What a nanobody needs to hold a NIPSNAP domain

Target, a NIPSNAP domain-containing protein from Actinomycetes (possibly one domain of it): MFYEIRRYRTWPGMRDEWVEYMEGTVIPYMTGHGMAVVASLIDAEDPDGYLTMRRFASEAQHERVYAAVYETDRWKNEIYPMVEKLLDLDAVTVTRAAPTPHSPQP
Starting binder, a nanobody: EVQLVESGGGLVQPGGSLRLSCAASGGTLSAYAMGWFRQAPGKEREFVAAIMWFDGITAYADSVKGRFTISADNSKNTAYLQMNSLKPEDTAVYYCAKAKNKRWTDWGQGTLVTVSS

Where do the two meet? On the target, the site joins helix residues Y66, Y70, W75, Y80, V83 and E84, strand residues R6, Y8, W11 and T93 to R96, and a loop running through D88, L89, D90 and V92. It is greasy and aromatic in the middle, with acidic residues along one side. The binder reaches it with its three variable loops, CDR1, CDR2 and CDR3, plus a little framework. Numbers simply count along each chain as shown.

How does the starting binder sit there? Its F54, in CDR2, fills the greasy middle, with D55 and I57 beside it. Y32 in CDR1 reaches Y80 and L89, while K100, N101 and K102 in CDR3 face D90 and E84. Every structure and outcome here is a model's prediction, and none has been tested in the laboratory. Each step edits the best design so far, called the template.

What happens with Y32F+D55V? In the template, Y32 hydrogen-bonds to the target's Y80 and packs against L89, while D55 packs against Y70 and W75 and hydrogen-bonds to W75.

The pair is predicted to destabilize the complex severely, and the template stays. The model finds no placement it trusts, so there are no new contacts to read. A likely reason is lost polarity, since neither new side chain can make the old hydrogen bonds.

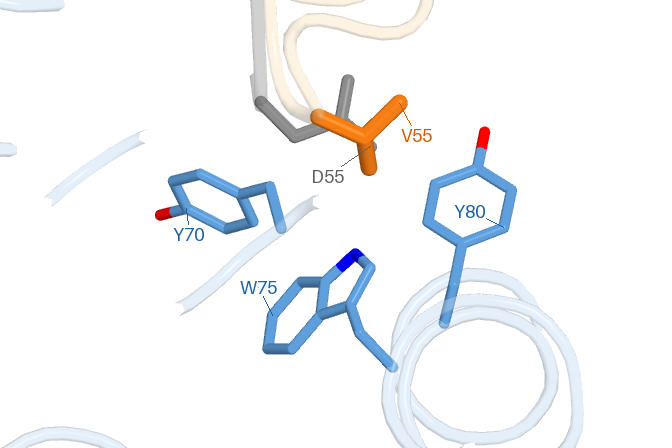
Close-up of the D55V edit, with the old binder side chain in gray, the new one in orange and the target's Y70, W75 and Y80 in blue. Here and below, any dashes link polar atoms that lie close in one sampled model; the discussion ignores those that don't recur across predictions.

What if the edits are Y32A+F54L+K100R? Y32 holds Y80 and L89. F54 bonds to R6 through its backbone and packs against Y8, W75, Y80, V83, L87, L89 and V92. K100 lies against D90.

Predicted affinity stays about level, so the template is kept. A32 still packs against L89 and gains a backbone-to-backbone bond with it. L54 keeps the R6 bond but packs only on Y8 and Y80, R100 stays on D90, and the framework's S75 loses R96. Leucine is probably greasy enough to stay in the pocket, though smaller.

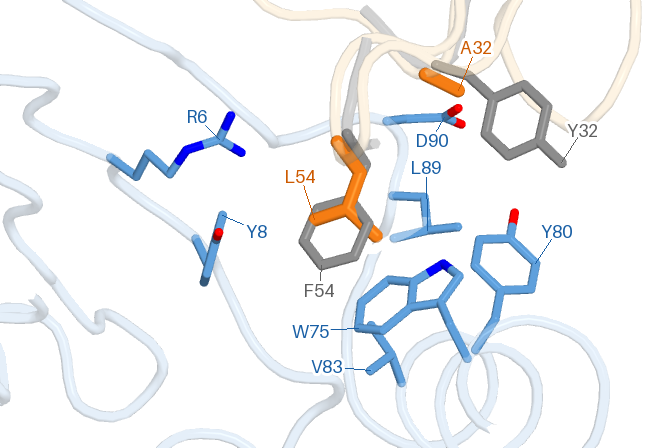
Close-up of Y32A and F54L beside the target's R6, Y8, W75, Y80, V83, L89 and D90.

How does F54Y+N101D fare? F54 occupies the greasy pocket described above, and N101, in CDR3, bonds to the target's D90 through its backbone.

By the model, this version is far less likely to bind. The template stands, and no reliable pose emerges. One plausible cause is charge: D101 would put a negative side chain near the negative D90.

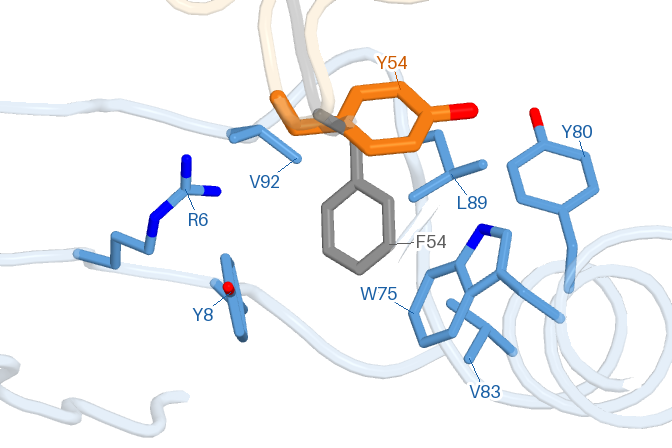
Close-up of F54Y, laid onto the earlier design's pose, near the target's R6, Y8, W75, Y80, V83, L89 and V92.

And T28A+F54Y? T28, in CDR1, packs against T93 at the edge of the site, and F54 fills the middle.

This too is predicted to destabilize the complex by a wide margin, leaving the template unchanged and the binding pose unresolved. Tyrosine adds a polar hydroxyl to a ring that sat among mostly greasy neighbors, which may be part of the trouble, but the step doesn't separate the two edits.

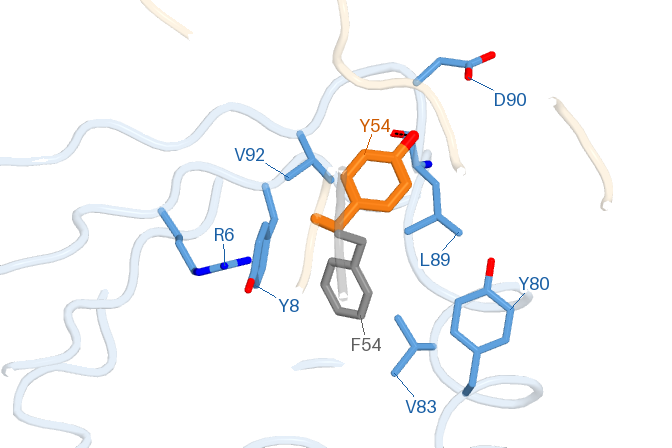
Close-up of F54Y with the target's R6, Y8, Y80, V83, L89, D90 and V92.

What does F54Y+I57P+K102R do? F54 is in the pocket, I57 further along CDR2 packs against Y70, and K102 in CDR3 forms a salt bridge with E84.

Predicted affinity decreases greatly, and the template remains. The model cannot place this binder with confidence. K102R keeps the positive charge, so lost charge is not an obvious explanation; proline's rigidity in CDR2 may contribute.

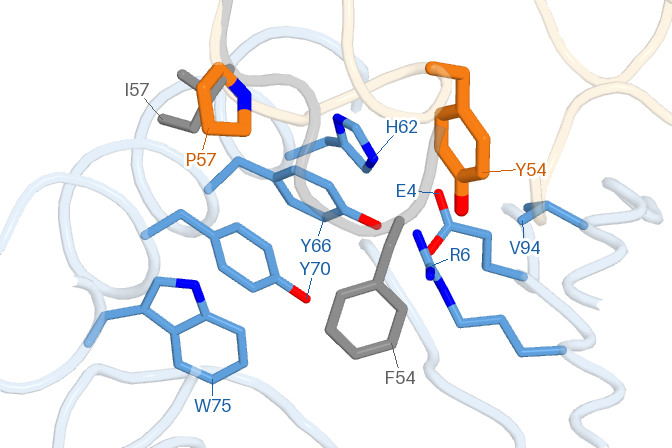
Close-up of F54Y and I57P, laid onto the earlier design's pose, with the target's E4, R6, H62, Y66, Y70, W75 and V94.

What about I57F+A99S+K102H? I57 rests on Y70, A99 in CDR3 has no steady contact with the target, and K102 pairs with E84.

The trio is much less likely to bind, by the model. The template is retained, with no dependable contacts to report for the variant. Histidine is usually mostly uncharged near neutral pH, so it may answer E84 more weakly than lysine does.

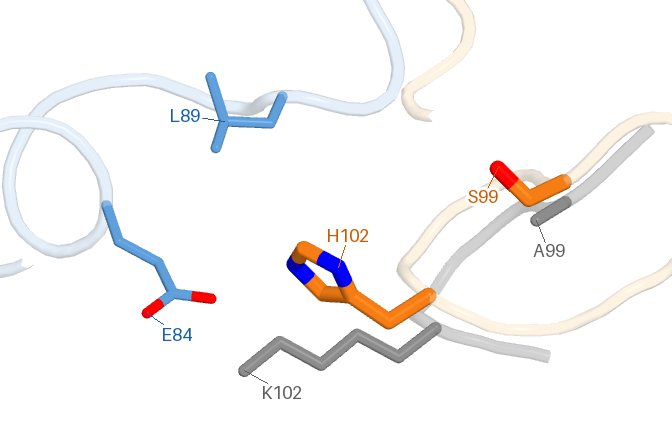
Close-up of A99S and K102H, laid onto the earlier design's pose, near the target's E84 and L89.

Can CDR1 and CDR2 take L29G+S30D+F54P? L29 only grazes V92 and T93, S30 packs against A91, and F54 fills the greasy pocket.

The result is predicted to be far less stable, so nothing is carried forward. Again the model settles on no clear pose. Proline is smaller than phenylalanine and has no aromatic ring, so it probably fills the pocket poorly, though the other edits could also matter.

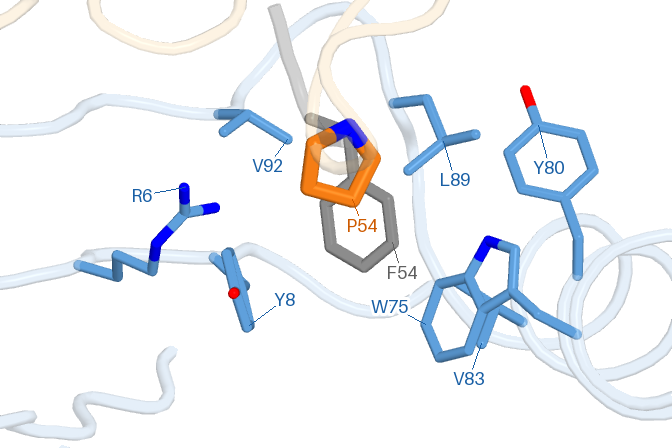
Close-up of F54P, laid onto the earlier design's pose, beside the target's R6, Y8, W75, Y80, V83, L89 and V92.

What follows from M52R+K100R? M52, in CDR2, just brushes Y80, while K100 packs against D90.

This pair is predicted to stabilize the complex, and both edits join the template. R52 now packs firmly on Y80, while R100 only skims D90. A positively charged arginine can sit well against an aromatic ring, which may explain the gain, although the two edits are not tested apart.

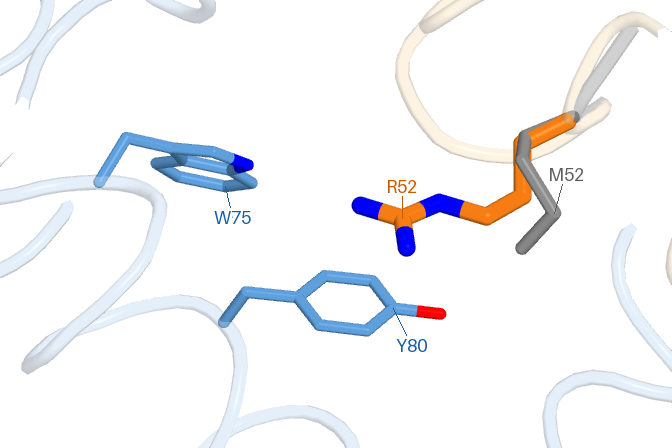
Close-up of M52R near the target's W75 and Y80.

What becomes of R52W+F54E+R100N? R52 packs on Y80, F54 sits in the greasy pocket, and R100 lightly touches D90.

Predicted affinity falls steeply, and the template is kept. The variant has no pose worth interpreting. Glutamate would bring a negative charge into a mostly greasy pocket, a likely penalty, but the loss belongs to the whole set.

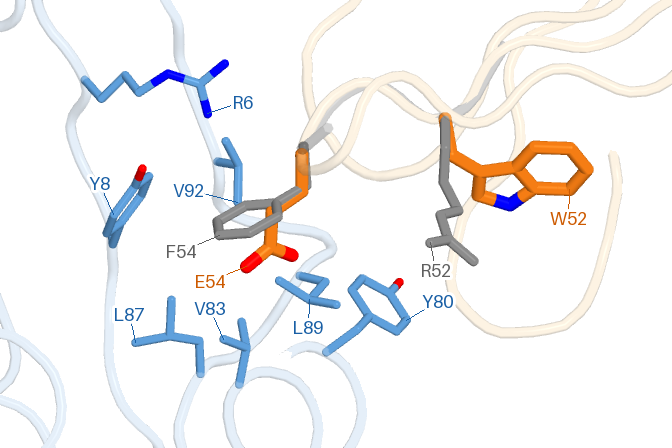
Close-up of R52W and F54E, laid onto the earlier design's pose, with the target's R6, Y8, Y80, V83, L87, L89 and V92.

Does CDR1 accept A31S+Y32K? A31 lightly touches L89, D90 and V92, and Y32 bonds to Y80 and packs against L89.

The model rates this version less likely to bind, a plain loss but not a collapse, and the template holds. S31 still grazes L89 and D90. K32 packs on L89, bonds to D90 through its backbone and forms a salt bridge with E84, but K102 loses its own bridge to E84. The new lysine thus seems to replace an existing charge pairing rather than add one.

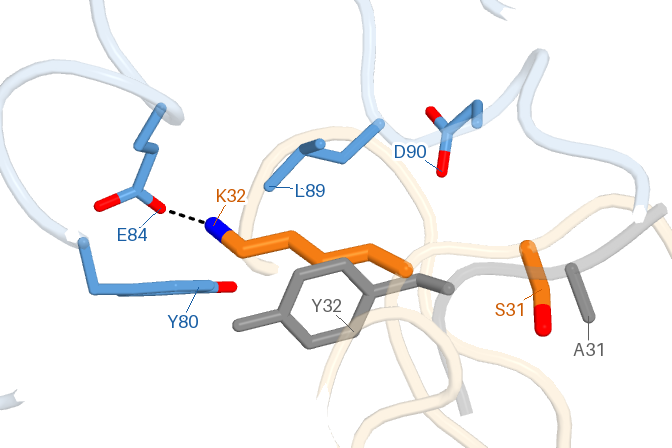
Close-up of A31S and Y32K near the target's Y80, E84, L89 and D90.

What does W53R+F54L change? W53, in CDR2, skims R6, V92 and V94, next to F54 in its pocket.

The complex is predicted to be more stable, and both edits enter the template. R53 packs against V92. L54 keeps its backbone bond to R6 and packs on Y8, Y80 and L89, less broadly than F54 did. S30 now touches V92 as well as A91, and S75 bonds to the backbone of R96. These additions at the edges may outweigh the thinner packing in the middle.

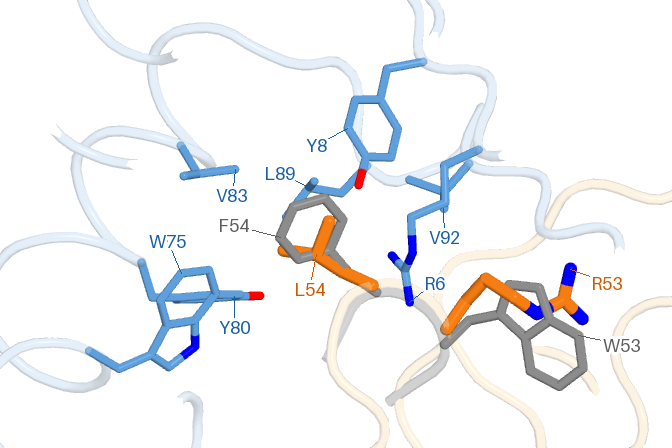
Close-up of W53R and F54L with the target's R6, Y8, W75, Y80, V83, L89 and V92.

Next, what of L29G+L54K? L29 barely meets T93, while L54 bonds to R6 through its backbone and packs on Y8, Y80 and L89.

It is predicted to destabilize the complex drastically. The template stays, and the model offers no settled pose. A lysine's charge is probably unwelcome among these greasy and aromatic side chains, close to the positive R6.

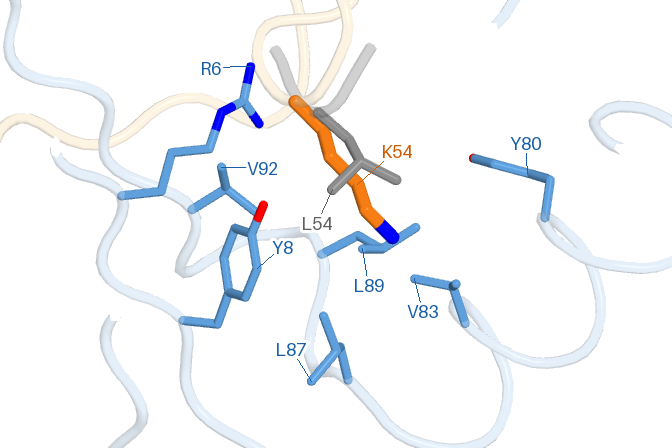
Close-up of L54K, laid onto the earlier design's pose, near the target's R6, Y8, Y80, V83, L87, L89 and V92.

And S30R+L54V+D55N? S30 hydrogen-bonds to the backbone of D90 and packs on A91 and V92. L54 holds the pocket, and D55 packs on Y70 and W75 and bonds to W75.

By the model, binding becomes far less likely, and none of the three is adopted. No trustworthy contacts are available. Valine is greasy but shorter than leucine, so it may underfill the pocket; how much each edit costs is unknown.

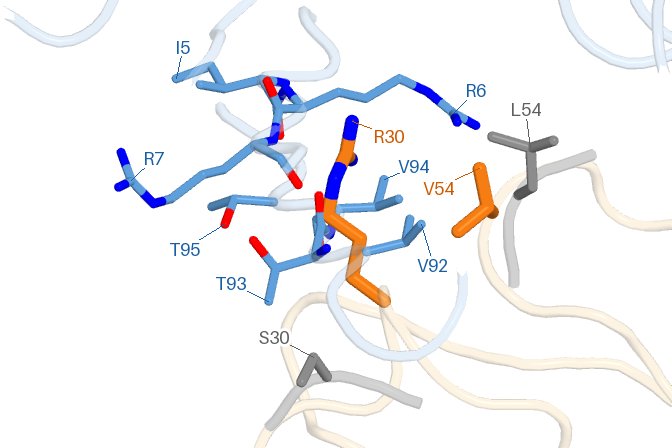
Close-up of S30R and L54V, laid onto the earlier design's pose, with the target's I5, R6, R7, V92, T93, V94 and T95.

How does CDR3 respond to R100K+N101K? R100 grazes D90, and N101 bonds to D90 through its backbone.

Predicted affinity decreases, clearly though not drastically, and the template stays. K100 packs on D90 and K101 keeps the backbone bond. T28 gains T93, but S30 and R53 lose V92, and S75 loses its bond to R96. The added charge forms no salt bridge here, so it may not repay those losses.

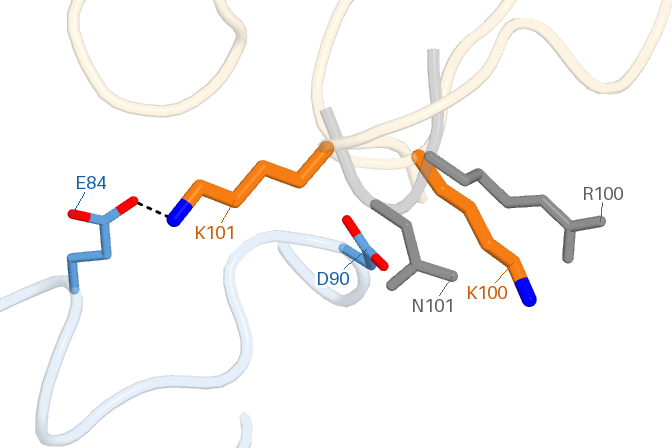
Close-up of R100K and N101K beside the target's E84 and D90.

What if CDR2 takes R52N+L54F? R52 packs on Y80, and L54 packs on Y8, Y80 and L89 while its backbone bonds to R6.

This is predicted to weaken binding heavily, so the template is unchanged. N52 hydrogen-bonds to Y80, and F54 regains the wide packing seen at the start. Against that, R53 loses V92, N74 loses V94 and S75 loses R96. Those losses point the right way, but the contacts don't fully explain so large a drop.

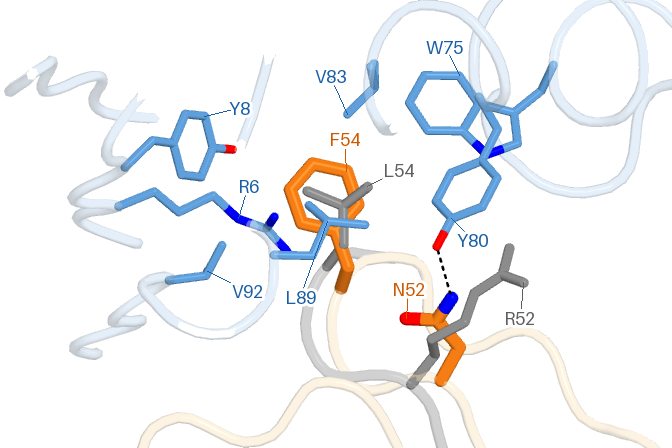
Close-up of R52N and L54F near the target's R6, Y8, W75, Y80, V83, L89 and V92.

What comes of S30N+Y32A+N101R? S30 bonds to the backbone of D90 and packs on A91 and V92, Y32 reaches Y80 and L89, and N101 bonds to D90 through its backbone.

The trio is predicted to stabilize the complex, and all three edits join the template. N30 merely grazes D90. A32 packs on L89 and bonds to D90 through its backbone, as A31 now does too. R101 keeps the backbone bond and adds salt bridges with D88 and D90. That charge pairing is the likeliest source of the gain, though no step isolates it.

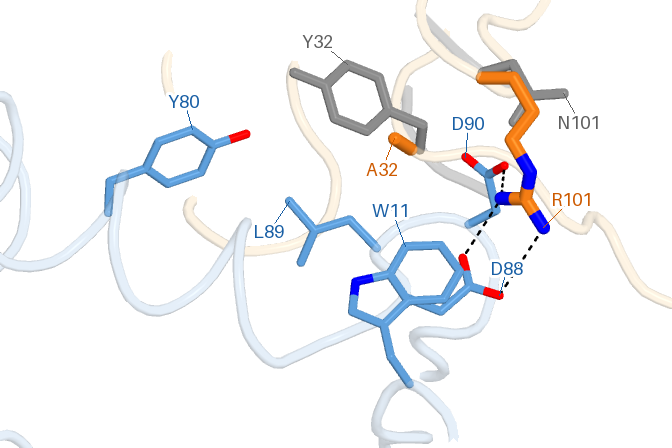
Close-up of Y32A and N101R with the target's W11, Y80, D88, L89 and D90.

Finally, what about R52W+A99G+R101W? R52 packs on Y80, A99 lightly touches D90, and R101 bridges D88 and D90.

The model makes this far less likely to bind, so the template stands, and no firm pose is found. Tryptophan carries no charge, so W101 could not keep R101's salt bridges, a probable part of the loss.

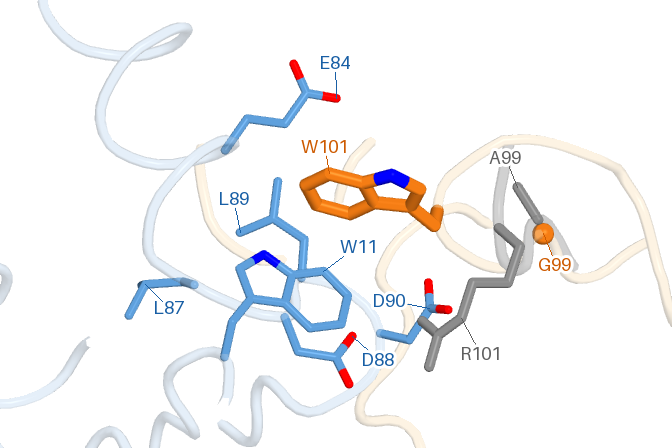
Close-up of A99G and R101W, laid onto the earlier design's pose, near the target's W11, E84, L87, D88, L89 and D90.

Which design is best overall? It is the template left by S30N+Y32A+N101R, which also carries M52R, K100R, W53R and F54L. It is predicted to bind far better than the starting design, in a pose the model holds with confidence.

Final binder: EVQLVESGGGLVQPGGSLRLSCAASGGTLNAAAMGWFRQAPGKEREFVAAIRRLDGITAYADSVKGRFTISADNSKNTAYLQMNSLKPEDTAVYYCAKARRKRWTDWGQGTLVTVSS

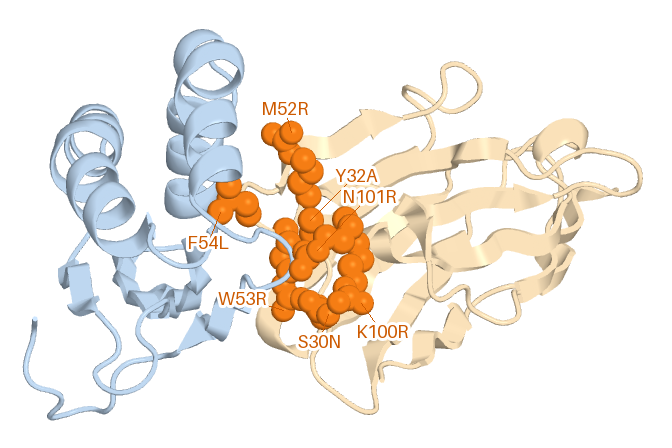
The whole final complex, with the target in pale blue, the binder in pale orange and the side chains that differ from the start as orange spheres.

So what does this target want from a binder? The predictions favor a greasy side chain at 54, in the pocket lined by Y8, Y80 and L89. Leucine serves in the final design and phenylalanine in the start, while sets bringing tyrosine, proline, glutamate, lysine or valine there all fare badly. At 52, arginine against Y80 is favored; sets with tryptophan or asparagine lose heavily. Arginine at 53 arrives in a set that gains, and finally bonds to the backbone of V92.

Beside them, D55 is worth keeping for its contacts with Y70 and W75, as is I57 for Y70, since every set that changes either one does badly. Facing the acidic loop, arginine at 101 looks best for D88 and D90. Aspartate, lysine and tryptophan there all come in losing sets, so positive charge alone is not enough. K102 is best left to pair with E84: even the set with arginine there fails, though other edits came with it.

At 32, a small alanine is acceptable, and lysine looks unhelpful when K102 already serves E84. What to avoid, then, is charge or extra polarity in the greasy pocket, negative charge facing D90, and edits that cost the edge contacts with V92, V94 and R96. Because most edits came in groups, these remain leanings rather than proven rules for each position.